# A two-helix minibinder against ribosomal protein uS17

The target, bacterial small ribosomal subunit protein uS17: MAETTSSTADSTRARRKTRQGVVVSDKMDKTVTIALVRRYAHPVYGKQVTRTKKVKARNSEGEQAAKAGDTVRIMETRPLAKTVRWRVTAIVERAK

The starting binder: DSEDELDELIEEFIIAHIAFYKYLKEAEAAGLLTAEQVKELKELQMKKFEEFRKRVEELEAAAQ

Folding the sequences together gives this model.
Amino acid sequence: MAETTSSTADSTRARRKTRQGVVVSDKMDKTVTIALVRRYAHPVYGKQVTRTKKVKARNSEGEQAAKAGDTVRIMETRPLAKTVRWRVTAIVERAK
Amino acid sequence: DSEDELDELIEEFIIAHIAFYKYLKEAEAAGLLTAEQVKELKELQMKKFEEFRKRVEELEAAAQ
Repeated sequence: MAETTSSTADSTRARRKTRQGVVVSDKMDKTVTIALVRRYAHPVYGKQVTRTKKVKARNSEGEQAAKAGDTVRIMETRPLAKTVRWRVTAIVERAK
Repeated sequence: DSEDELDELIEEFIIAHIAFYKYLKEAEAAGLLTAEQVKELKELQMKKFEEFRKRVEELEAAAQ
């Protein structure tokens, strides 16, 4: 019975948060700025509340590098710099 | 409260931007758009994206 849980154990160990957002700046070397969108219903007003947050993520290299306008998936990682706590893991959609 | 308005503008644009590219991908796969039409629409959306970034900068400067 214990051997049937390896897939589940991998999911538990890979609990780093992932987010989807749009690259709003690719001016920095190896780093992109991502706009993240979060939505929740406001408990008092009842309307949908959305928040944006800009985060910095370590970019991929070469042809896989994300560029401004691209939709990307990022994953939380150990601090790579004072302000860089994410890395780009996939380009969901190229803008060009 | 002006920060909330700016946040909403950014969120609305980013959500629409993502949805537009998703639609283009799906429409091309379904044969509703050709690759050339998709390319042209992507160029138009990138122009809107750059105008959006300019507008955000203007609003941030105005809110100083």

The site is mostly strand surface. The binder's helix 1 runs from target T50 and T52, across V37 and V22, to the tail at E93–K96. Helix 2 meets that tail and target V24, A68 and G69.

All structures and binding effects here are computed, not measured. Each candidate is compared with the parent, the best design so far, and every replacement is in the binder.

## Helix 1 along the target's strands

The first candidate combines D7E and E11V. D7 grazes target R51 and T52, while E11 packs against T50 and T52 and hydrogen-bonds to T50. Computed binding goes up, and both replacements are kept. E7 reaches target R51 and hydrogen-bonds to T52, including its backbone, and V11 lies against T50–T52. Longer reach or nonpolar packing could explain the gain.

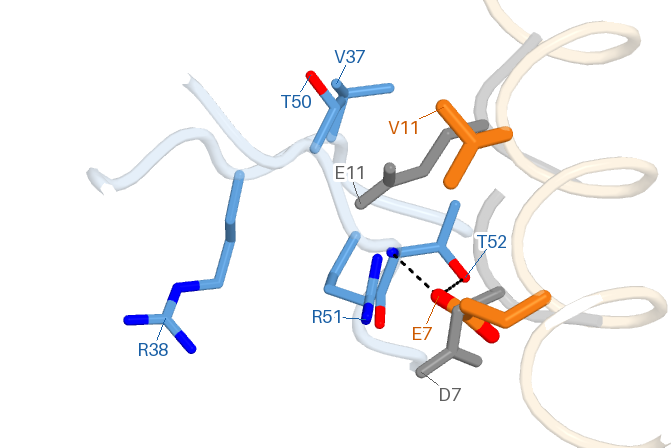
D7E and E11V near target T50–T52, with old side chains gray, new ones orange and target residues blue. Dashes in these pictures mark polar contacts in a single prediction; the description keeps to bonds found in a majority of the models.

Next come I18M, K22R, K25R and T34S. I18 rests on target V22, K25 forms a salt bridge with E93, and K22 and T34 have no steady contact. Predicted binding is improved, making this the parent. M18 spreads over target G21, V22 and T71, R25 keeps the bridge, R22 brushes E93, and S34 stays clear. Methionine's wider coverage is a plausible contributor.

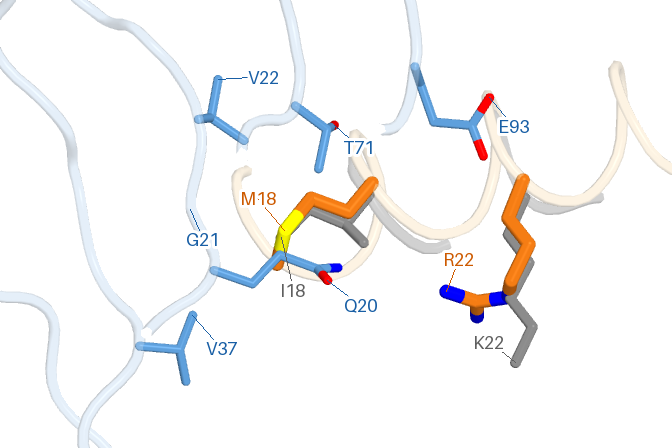
I18M and K22R with target G21, V22, T71 and E93.

R22G and E50V replace residues that only skim target E93 and A68, respectively. This candidate scores far below the parent. Neither new residue has a steady contact, and binder K42 leaves target K96. Such small contact changes explain little, though glycine may destabilize the helix.

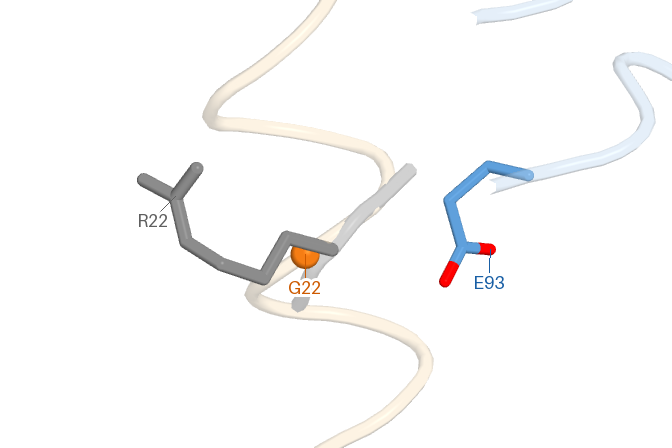
R22G near target E93.

E7F and M18Y put rings where E7 meets target R51 and T52 and M18 covers G21, V22 and T71. Computed binding drops sharply. No reliable pose emerges, perhaps because one or both rings are too bulky.

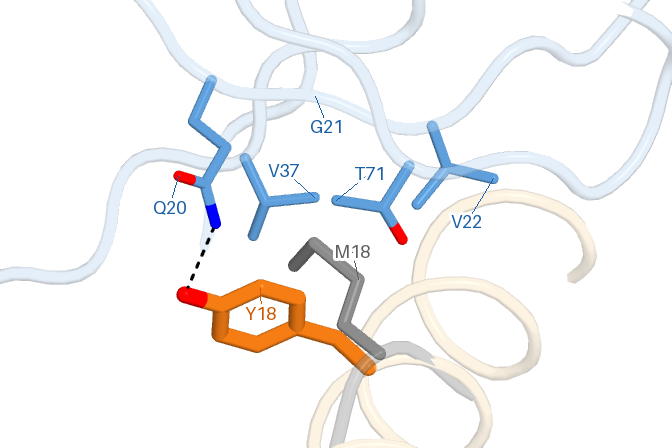
M18Y beside target G21, V22 and T71.

## Helix 1 from the threonines to the tail

E7N, V11W, Y21L and R25W arrive together. E7 and V11 contact target T50–T52, Y21 lies along E93–A95 and hydrogen-bonds to the A95 backbone, and R25 pairs with E93. Predicted binding is greatly reduced. The binder cannot be placed with confidence, and both crowding and lost polar bonds are possible causes.

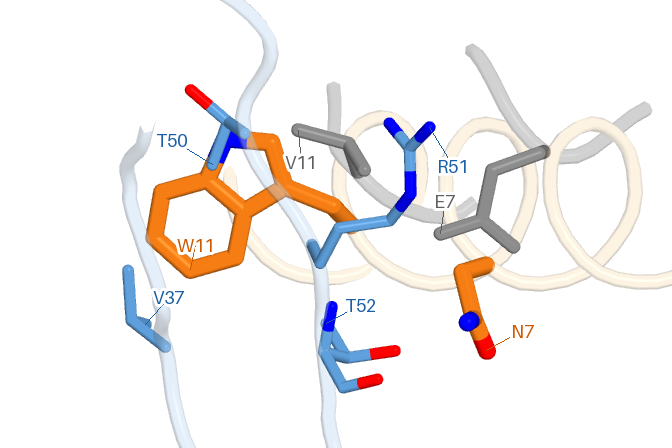
V11W and E7N near target V37 and T50–T52.

Y21W and R22N alter the tyrosine on the target's tail and its neighbor, which brushes target E93. The pair scores well below the parent. The pose is uncertain; tryptophan is larger and lacks the hydroxyl, so it may fit the tail poorly.

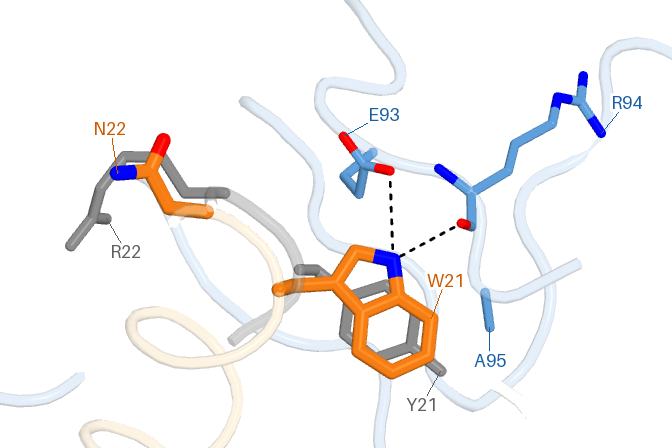
Y21W and R22N beside target E93, R94 and A95.

Another candidate carries E7Q, E8R, V11E and Y21M. E8 has no steady contact, E7 and V11 meet target T50–T52, and Y21 holds the tail. Computed binding goes down. Q7 keeps the hydrogen bonds to target T52, R8 stays free, and E11 gains a salt bridge to R51, but M21 touches only A95. Binder I10, M18 and K42 also lose packing, which the bridge apparently cannot offset.

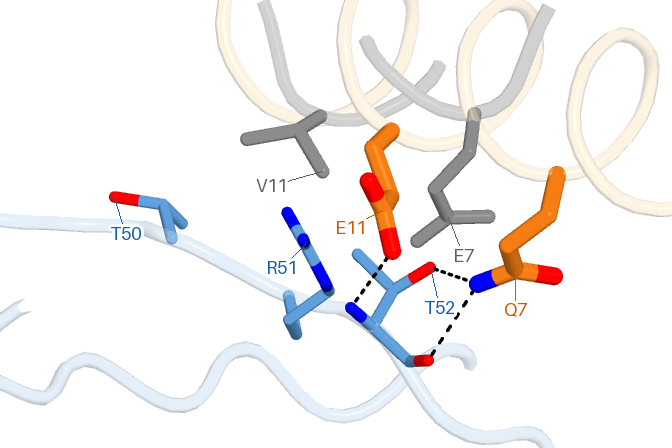
V11E and E7Q against target T50–T52.

## Helix 2 and its partners on helix 1

R22N returns, now with K42W. R22 is marginal to target E93, whereas K42 hydrogen-bonds to the R94 backbone and packs against A95 and K96. Predicted binding falls steeply. There is no dependable pose. Tryptophan may crowd the tail, although R22N could also be responsible.

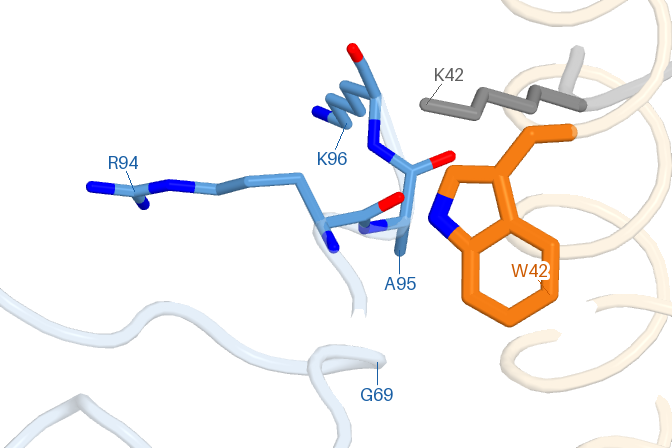
K42W, drawn on the parent's pose, with target R94, A95 and K96.

E7R, I15L, M46L and E60T span both helices. E7 bonds to target T52, I15 touches V37, M46 packs against G69, A95 and K96, and E60 grazes K54. The result scores far below the parent. With no trustworthy pose, repulsion between R7 and target R51 is only one possibility.

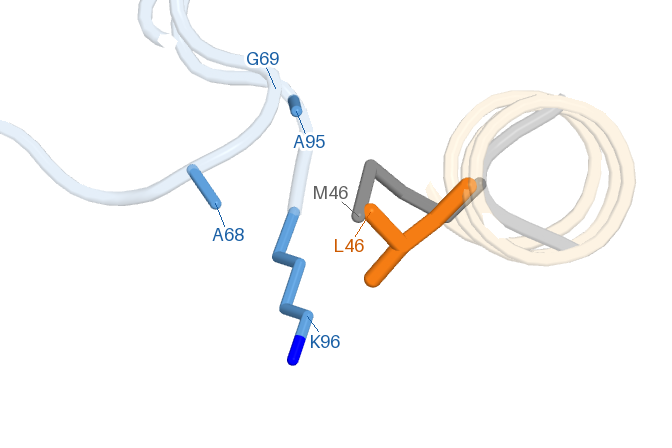
M46L, drawn on the parent's pose, with target G69, A95 and K96.

Consider E7Q, Y21V, R25M and R53E. The old residues make polar bonds to target T52, A95, E93 and the V24 backbone, respectively. Computed binding is much weaker. The model settles on no clear placement. Methionine cannot form the salt bridge and glutamate cannot donate to a backbone carbonyl, so several anchors may fail together.

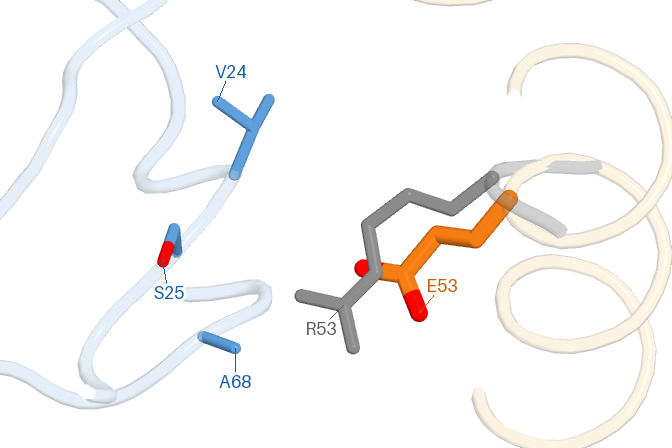
R53E, drawn on the parent's pose, near target V24, S25 and A68.

I15V, R22P, R53H and E60A follow. I15 touches target V37, R53 bonds to the V24 backbone, and R22 and E60 skim E93 and K54. Predicted binding is strongly reduced. V15 and H53 keep their packing, but P22 and A60 make no steady contact, and the backbone hydrogen bonds from positions 21 and 53 vanish. Proline probably distorts helix 1 beside Y21.

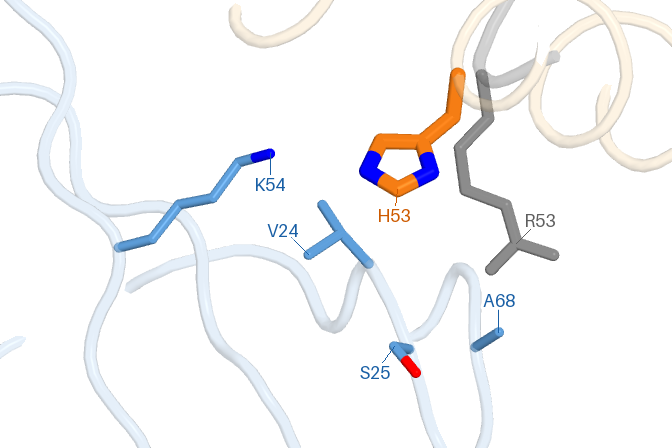
R53H near target V24, S25 and A68.

## The patch around target V37, T50 and T52

E7V alone replaces the glutamate that packs against target R51 and hydrogen-bonds to T52. It scores above the parent and is carried forward. V7 packs against target T50 and T52, binder E8 gains a hydrogen bond to T50, and V11 shifts from R51 to V37 as I15 eases away. Valine's compact branch probably suits the threonine methyl groups, and hydrogen bonds exposed to water may be cheap to lose.

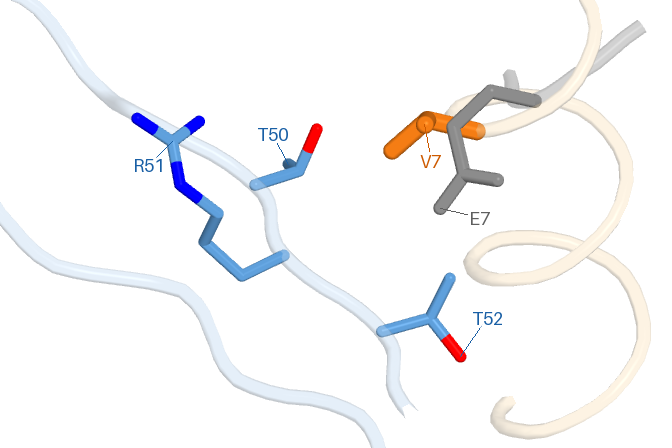
E7V against target T50–T52.

V11E and Y21M change the valine on target V37 and T50 and the tyrosine on the tail. Computed binding goes down a long way. E11 turns to target R51 and T52, bonding to the latter's backbone, M21 lacks the bond to A95, and binder V7 and E8 lose T50. Charge at 11 may unsettle this partly nonpolar patch, but Y21M clouds the attribution.

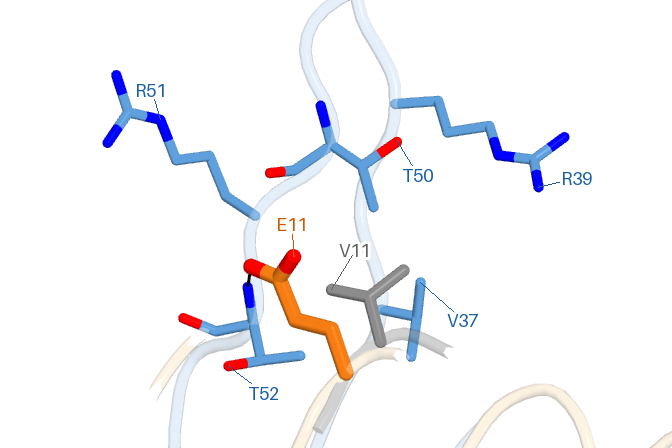
V11E with target V37 and T50–T52.

I15Q alone changes a residue that now only brushes target V37 and R39. It scores far below the parent. No convincing pose remains, a result that so light a contact does not explain.

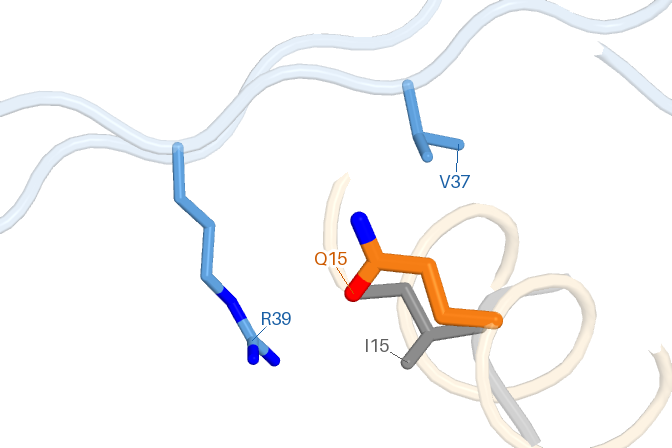
I15Q, drawn on the parent's pose, near target V37 and R39.

V7E with Y21M replaces the valine on target T50 and T52 and the tyrosine along E93–A95. Predicted binding is reduced. E7 recovers its bonds to target T52, while binder E8 loses T50 and V11 and I14 lose V37. M21 packs against target E93 and A95 without a hydrogen bond. Undoing E7V may account for some or all of the decline.

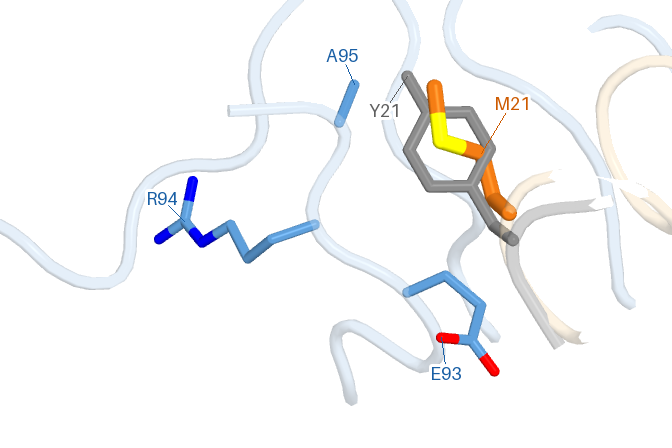
Y21M beside target E93, R94 and A95.

V7E is next paired with I15Q, at the edge of target V37 and R39. Computed binding goes down, though less than with I15Q alone. E7 again bonds to target T52, Q15 packs against V37, and binder E60 loses a salt bridge to K54. Glutamine's cost seems to depend on how position 7 seats the helix.

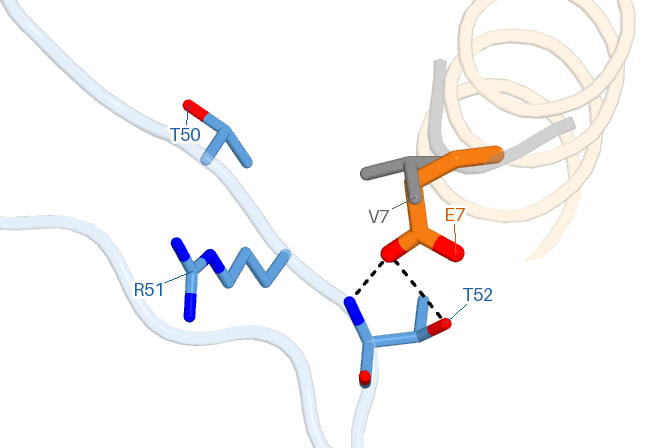
V7E against target T50–T52.

## The center and margins of the interface

V11I, Y21M, E26K and A30S come together. V11 sits on target V37 and T50, Y21 holds the tail, and E26 and A30 have no steady contact. Predicted binding is greatly reduced. The pose is unresolved; extra bulk at 11 may compound the loss of tyrosine.

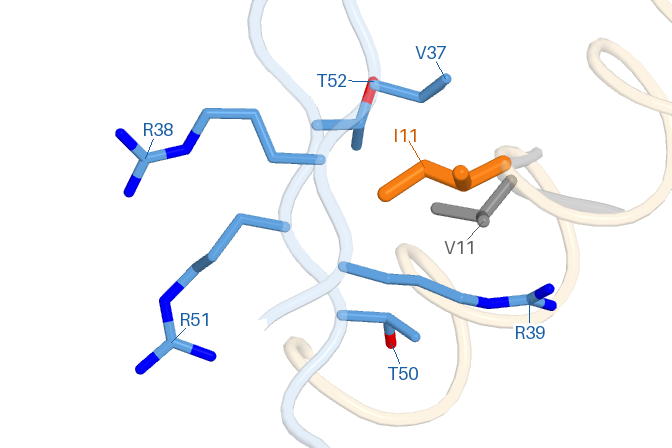
V11I, drawn on the parent's pose, near target V37 and T50–T52.

Now take E8Q, E12R, K42I and F49A. E8 bonds to target T50, E12 grazes R39, K42 holds the tail, and F49 covers V22, V24, A68 and G69. This candidate scores far below the parent. No firm pose is found. Alanine would leave a hydrophobic gap, and R12 might repel target R39.

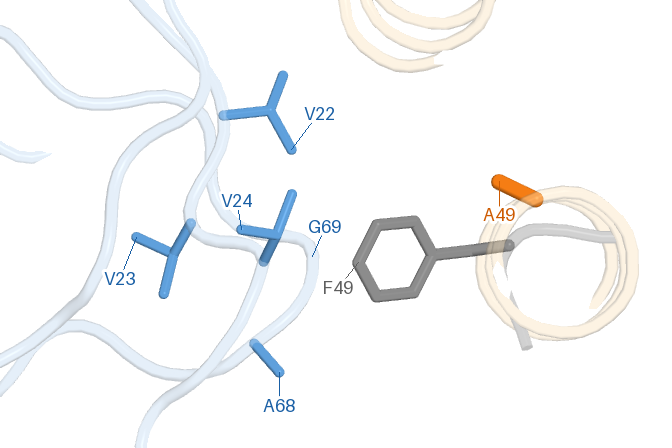
F49A, drawn on the parent's pose, with target V22, V24, A68 and G69.

I10M and L32E replace an isoleucine on target T52 and a loop leucine with no steady target contact. Computed binding goes down. M10 reaches both T52 and K54 on the target and E32 stays clear, but binder V7 and E8 lose T50, and V11 loses V37. The longer side chain may disturb its neighbors' fit.

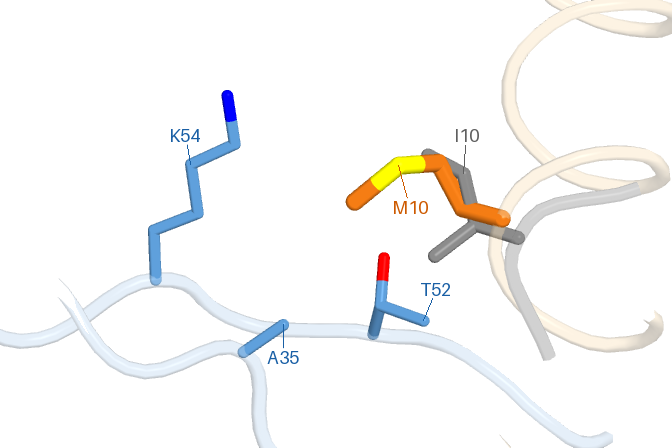
I10M near target A35, T52 and K54.

## What the target asks of a binder

The best design is the E7V candidate, which scores far above the start and has a confidently modelled interface. It carries D7V, E11V, I18M, K22R, K25R and T34S.

Its sequence: DSEDELVELIVEFIIAHMAFYRYLREAEAAGLLSAEQVKELKELQMKKFEEFRKRVEELEAAAQ

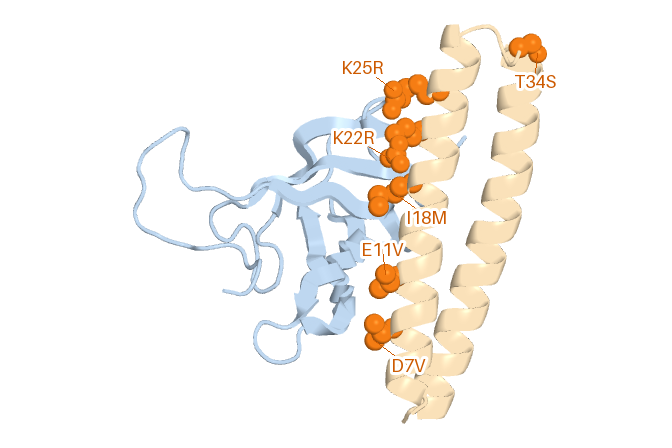
The final complex, with the target pale blue, the binder pale orange and side chains differing from the start as orange spheres.

The predictions favor compact, branched nonpolar side chains at binder positions 7, 10, 11 and 14, covering target T50, T52, V37 and V22, with isoleucine retained at 15. Methionine at 18 and phenylalanine at 49 extend this cover toward target T71 and V24.

Around that core, the favored design bonds to the target's backbone: H17 to G69, Y21 to A95, K42 to R94 and R53 to V24. Binder M46 packs against the tail, E8 hydrogen-bonds to target T50, and R25 and E60 pair with target E93 and K54.

The predictions discourage large rings at 7, 11, 18 and 42, glycine or proline at 22, and replacing Y21, although all of these were tried alongside other replacements. The single replacements give the firmest guidance: in this setting, valine is favored over glutamate at 7, and isoleucine over glutamine at 15.